Student: The target is 2-C-methyl-D-erythritol 4-phosphate cytidylyltransferase from Candidatus Marinimicrobia.

Target sequence: MSVSAVIVAAGNSKRMNDGVDKLAVELSGKPLLAWTISRFESTEIIDEIIVVTREDEVEKVKEMTKSEGFRKVSSIVKGGAFRQESTQNGLNATSNDSTVVLVHDGARPLVRTSDIKRIVESAEENGAALLALPSKESVKEVQDGRVTKTLPRESIWLAQTPQGFRKELLQKALSAAEKEGYIGTDEASLVERIGEEVAVIEGHSSNIKVTISSDIGIVRSLLEGEEESA

Starting minibinder: MDLPDDFDAEEREIARSMIRRYLRRIGASLDEVEIIARVIDVGDHRVIIVYAPGADLGVVYDLTDDDYQQARYAPVSDYLPQ

Structure prediction before any mutation:
Amino acid sequence: MSVSAVIVAAGNSKRMNDGVDKLAVELSGKPLLAWTISRFESTEIIDEIIVVTREDEVEKVKEMTKSEGFRKVSSIVKGGAFRQESTQNGLNATSNDSTVVLVHDGARPLVRTSDIKRIVESAEENGAALLALPSKESVKEVQDGRVTKTLPRESIWLAQTPQGFRKELLQKALSAAEKEGYIGTDEASLVERIGEEVAVIEGHSSNIKVTISSDIGIVRSLLEGEEESA
Amino acid sequence: MDLPDDFDAEEREIARSMIRRYLRRIGASLDEVEIIARVIDVGDHRVIIVYAPGADLGVVYDLTDDDYQQARYAPVSDYLPQ
Repeated sequence: MSVSAVIVAAGNSKRMNDGVDKLAVELSGKPLLAWTISRFESTEIIDEIIVVTREDEVEKVKEMTKSEGFRKVSSIVKGGAFRQESTQNGLNATSNDSTVVLVHDGARPLVRTSDIKRIVESAEENGAALLALPSKESVKEVQDGRVTKTLPRESIWLAQTPQGFRKELLQKALSAAEKEGYIGTDEASLVERIGEEVAVIEGHSSNIKVTISSDIGIVRSLLEGEEESA
Repeated sequence: MDLPDDFDAEEREIARSMIRRYLRRIGASLDEVEIIARVIDVGDHRVIIVYAPGADLGVVYDLTDDDYQQARYAPVSDYLPQ
């Protein structure tokens, strides 16, 4: 069994409200993206890392991986306009020996190595798995600015990454979506669409995806807390 | 295909990918159907929408969301309410 992690970092980070490139923001002397990669680098069950980034960032990321001493990063490839295209490009760059592939958001620098391992094990056993959190808030269906229904939150989970798959299953799901012009919100949704089940592993609330500027401050504080406890 | 002048270079690449996927979804080519691509503001969000005239659904991409958001299919009337 060979495990590849595809880290997707090719999004429109320049469109953040204040124009800040969130993946390049330094946290304790390292870019946010470097923290994300380091979580996979330090996870023993991961054999290789593919970083999918914007074409104009490929060389900068190469320099960063050398500077950080990452030995598992085997390829840094350009992404596409959509997440699905970036995931496909990352999958294409995985080793021919790879049998399990994880897909992870580059903007999630605090994923726990124990959770990465749990996703790998579940993906191998079940075919597909993702990290998720059960909703802790009442969930409302809304139309035209008004609540139409309160949904049963006990069955509603908020997806995170990594999401893990047997490689052939993920390729099949991507191919089907491409043929149909389907656009999913994540890789698990593509696997669901071809009729395959996705196992749920409860993640951790600290596995924050940096989406707005205020998330950076939260992640910095959490990371500093980890370093002081180490 | 020429896009309106108010698209920047990155937005043009996104829109071209959206058009390609939309055409696959509806089973058509540019020879067979007119496709409209627009950049619009919806509240505080800047959005690309791609659709065929008269279609119920279009492809929408939220440019303001810096979370590497996916394009999605949505009712055209939610974005262009006439």

All structures and effects on binding here are computed predictions, not measurements.

What does the first step, S17M in the binder's first helix, do?

Tutor: Predicted affinity decreases sharply. S17 hydrogen-bonds to the target's E85, and with methionine there the binder cannot be placed reliably. Losing the hydroxyl and adding bulk may both hurt.

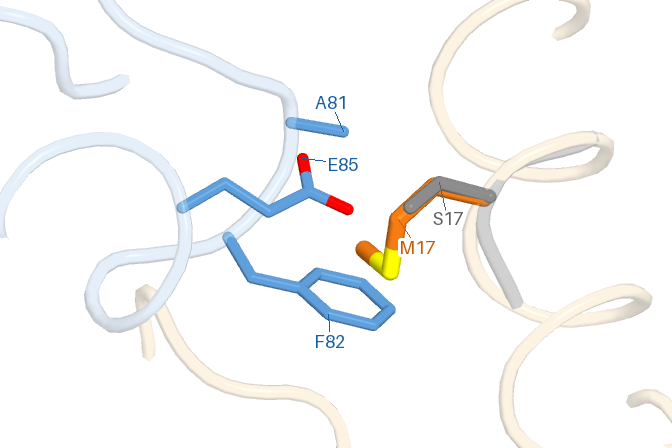
S17M overlaid on the earlier pose, with the old side chain gray, the new one orange, and target residues A81, F82 and E85 blue. These views use one predicted model apiece and draw its polar contacts as dashes; the text follows the consensus of the predictions, so the two can differ.

Student: What about S17Y at the same position?

Tutor: It ranks lower than the starting design, again with an uncertain pose. Tyrosine has a hydroxyl, but holds it much farther from the backbone. Both mutations suggest that the spot beside the target's E85 suits a small hydrogen-bond donor.

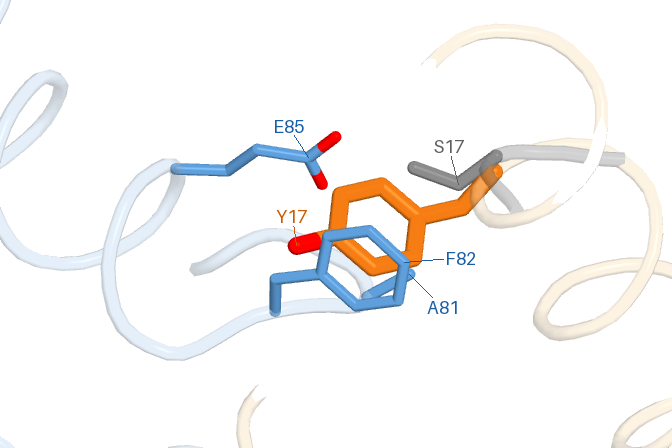
S17Y overlaid on the earlier pose, with target residues A81, F82 and E85.

Student: How does E11R, earlier in that helix, fare?

Tutor: It is expected to be a much weaker binder. E11 lies against the target's R15 and forms a salt bridge with it, whereas the variant has no dependable pose. Reversing the charge probably turns attraction into repulsion.

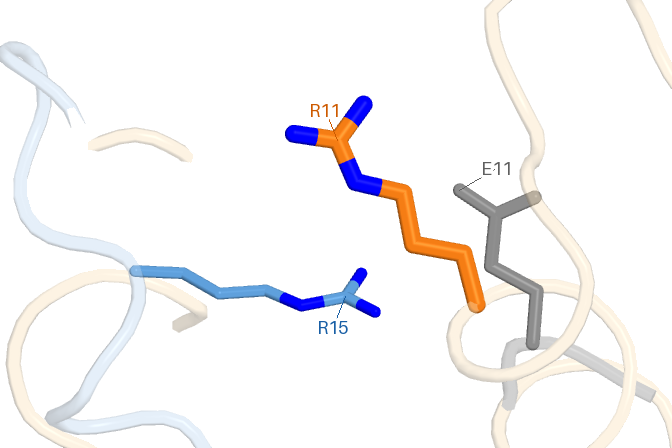
E11R with target residue R15.

Student: And V39R, in the binder's first strand?

Tutor: It ranks far higher and becomes the current lead. Neither valine nor arginine touches the target consistently. Elsewhere, the binder's R24 gains a hydrogen bond to the backbone of target E178, and the binder's D66 loses contact with target T211. These indirect shifts don't readily explain so large a gain.

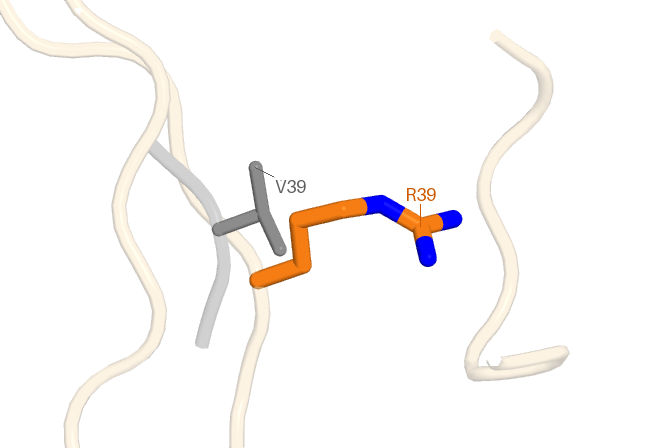
V39R, with no target residue near enough to show.

Student: What happens with L63H, in a binder loop?

Tutor: The mutation is computed to be unfavorable. L63 has no persistent target contact in the current lead, and histidine only grazes the target's N12. The binder's Y61 also loses its hydrogen bond to the backbone of target A81, so the cost may come from disturbing neighboring residues.

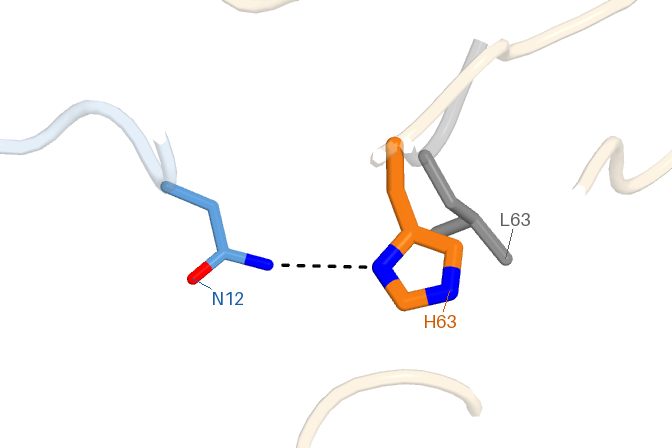
L63H with target residue N12.

Student: Back in the first helix, what does R24E do?

Tutor: Predicted affinity decreases steeply. R24 rests against the target's E178, pairs with its charge and hydrogen-bonds to its backbone. With glutamate, no reliable binding arrangement emerges. An acid here cannot donate that hydrogen bond and would likely repel E178.

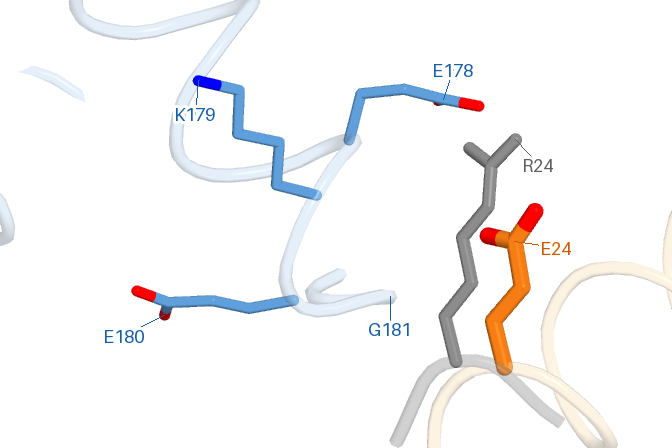
R24E with target residues E178, K179, E180 and G181.

Student: How about R72D, in the fourth strand?

Tutor: It ranks lower than the current lead. Both side chains merely brush the target's I183, so the contacts leave this result unexplained.

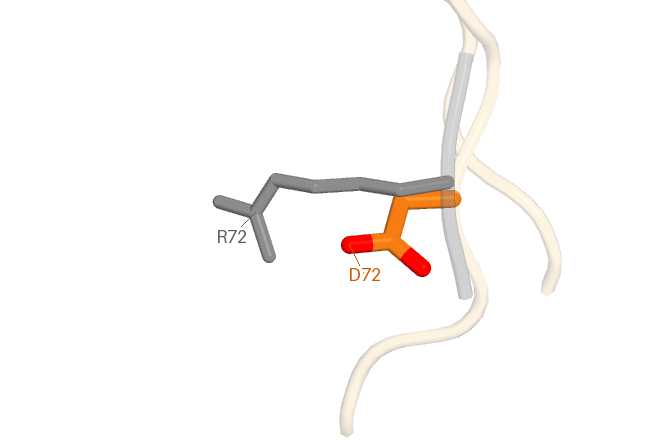
R72D, with no target residue close enough to draw.

Student: What comes of V59A, in the third strand?

Tutor: This variant is expected to be a weaker binder. Valine makes glancing contact with the target's I183, which alanine does not maintain. The smaller side chain might also give less support to the binder's own packing.

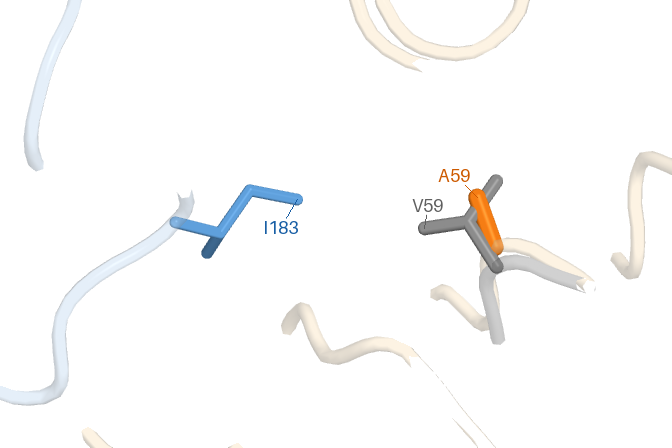
V59A with target residue I183.

Student: And the step to R21Y, in the first helix?

Tutor: Predicted affinity increases greatly, and R21Y joins V39R in the current lead. Arginine lies against the target's F82 and I183 and forms salt bridges with its E85 and E178. Tyrosine gives up those bridges but keeps F82 and I183, while also settling against target E178, G181 and Y182. A broad ring seems to suit this partly hydrophobic patch better than charge pairs, which must compete with water.

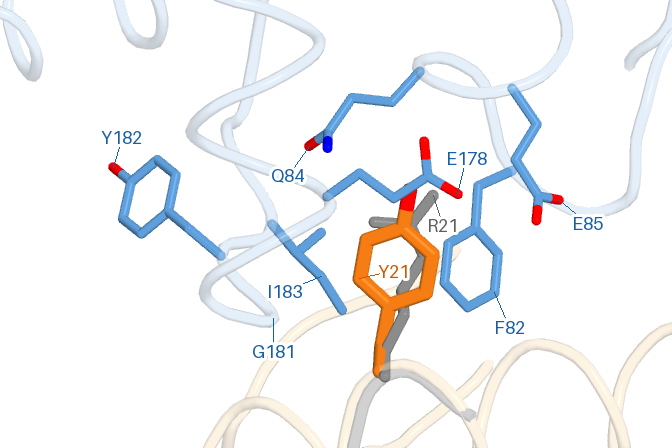
R21Y with target residues F82, E85, E178, G181, Y182 and I183.

Student: What does Y21H do from there?

Tutor: It is computed to be unfavorable, so tyrosine stays. Histidine retains the target's F82 and I183 but loses its E178, G181 and Y182, and the binder's R24 comes away from target K179. The smaller, more polar ring apparently covers too little of the patch.

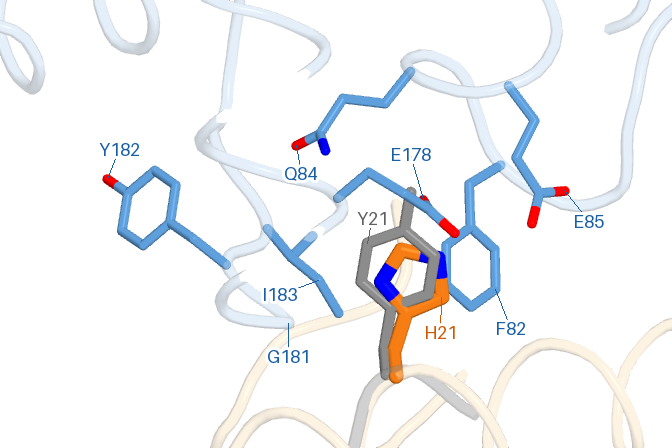
Y21H with target residues F82, E85, E178, G181, Y182 and I183.

Student: How does D66T, in the loop after the third strand, compare?

Tutor: It ranks about level with the current lead and is not kept. D66 sits against the target's G11 and S13 and forms a salt bridge with its K22, while threonine only skims target N12, R15 and K22. That bridge seems to contribute little in this design.

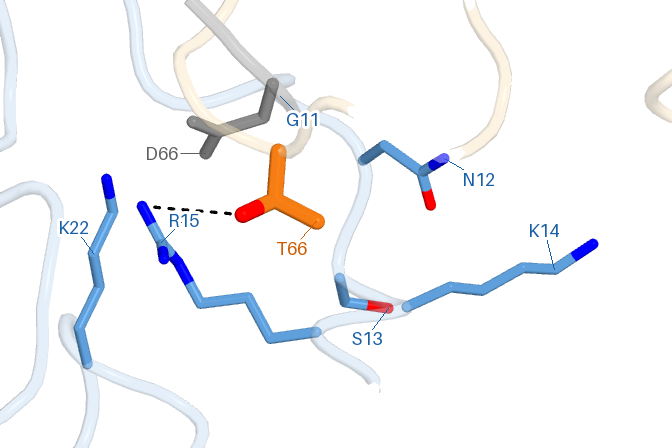
D66T with target residues G11, N12, S13, R15 and K22.

Student: And T64S, in the same loop?

Tutor: Predicted affinity is essentially unchanged, and T64 stays. Threonine lightly touches the target's R15, and serine does likewise with R15 and M16. The binder's Y68 picks up contacts with target V8 and G11, without evident benefit. Threonine's methyl group appears dispensable.

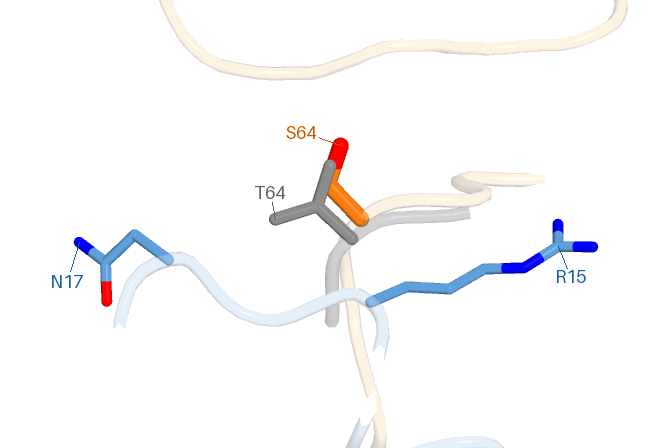
T64S with target residues R15 and N17.

Student: Farther along that loop, what about Y68D?

Tutor: It is expected to be a stronger binder and becomes the current lead. Tyrosine has no lasting target contact in the preceding lead, whereas aspartate forms a salt bridge with the target's K209, despite sitting near the like-charged target D105.

The loop's other contacts shift too. Binder D66 gains a hydrogen bond to the backbone of target N12 and a salt bridge with target R15, and binder Q69 meets target A10. Binder Y61 loses its hydrogen bond to the backbone of target A81. The gain may reflect both the new charge pair and a better-seated loop.

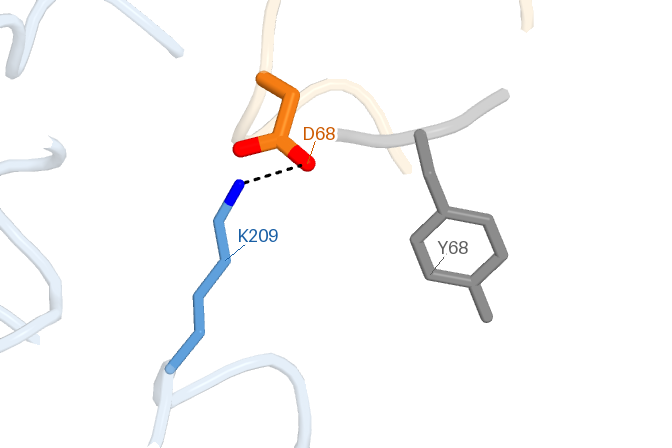
Y68D with target residue K209, the old binder overlaid on the new pose.

Student: What does L63F do in this version of the loop?

Tutor: It ranks lower. Leucine now rests against the target's R15, while phenylalanine hardly reaches target N12. Binder D66 loses its packing and hydrogen bond with N12 and meets target T211, and binder Q70 moves its hydrogen bond from the backbone of target T185 to that of G184. As with histidine, a ring here seems to unsettle nearby contacts.

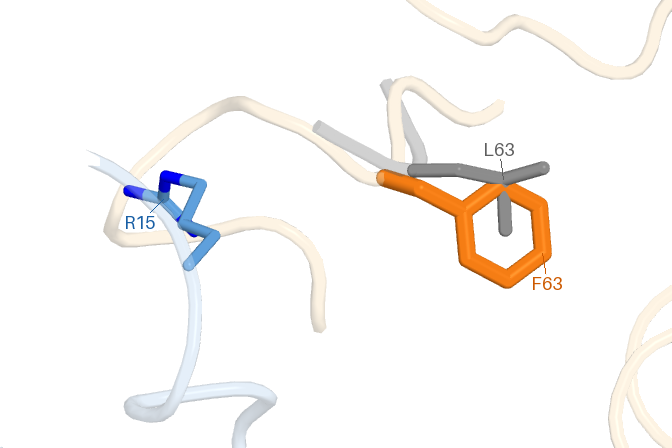
L63F with target residue R15.

Student: And E11P, in the first helix?

Tutor: That is computed to be strongly unfavorable. E11 only grazes the target's R15 in the current lead, yet proline leaves the binder without a trustworthy pose. Proline removes the negative charge and may also distort the helix, since it restricts the backbone and lacks an amide hydrogen.

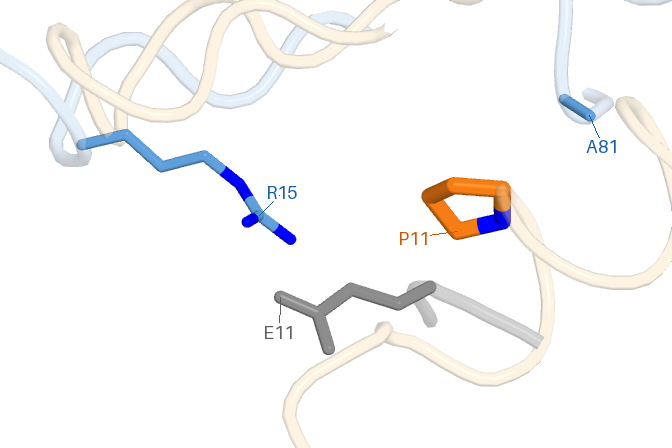
E11P overlaid on the earlier pose, with target residues R15 and A81.

Student: Which design is best overall?

Tutor: The one carrying V39R, R21Y and Y68D. It ranks far higher than the start, and its interface is predicted with confidence.

Final sequence: MDLPDDFDAEEREIARSMIRYYLRRIGASLDEVEIIARRIDVGDHRVIIVYAPGADLGVVYDLTDDDDQQARYAPVSDYLPQ

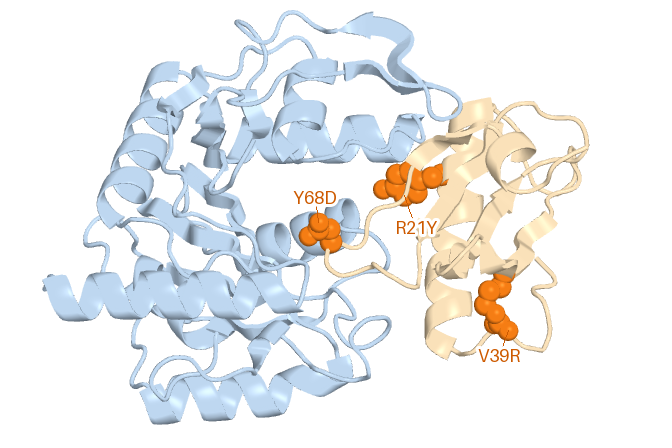
The whole final complex, with the target pale blue, the binder pale orange, and the side chains changed by V39R, R21Y and Y68D as orange spheres.

Student: So what does this target want from a binder?

Tutor: The predictions favor covering the target's F82 and I183 with aromatic and nonpolar side chains. Tyrosine is the best of those tried at binder position 21, with the binder's M18, Y61, A71 and Y73 sharing that patch.

Around it, they favor complementary polar groups: a small donor at binder position 17 for target E85, arginine at 24 for target E178, glutamate at 11 near target R15, and aspartate at 68 for target K209. The binder's E10, R20 and D67 also form salt bridges, and its Q69 and Q70 hydrogen-bond to the target's backbone, though no step tests them.

Leucine is preferred at binder position 63, as are R39, V59 and R72 for less clear reasons, while 64 and 66 tolerate the small polar replacements tried. On the binder, the predictions argue against bulk at 17, charge reversal at 11, 24 or 72, proline at 11, rings at 63, and shrinking Y21 to histidine or V59 to alanine.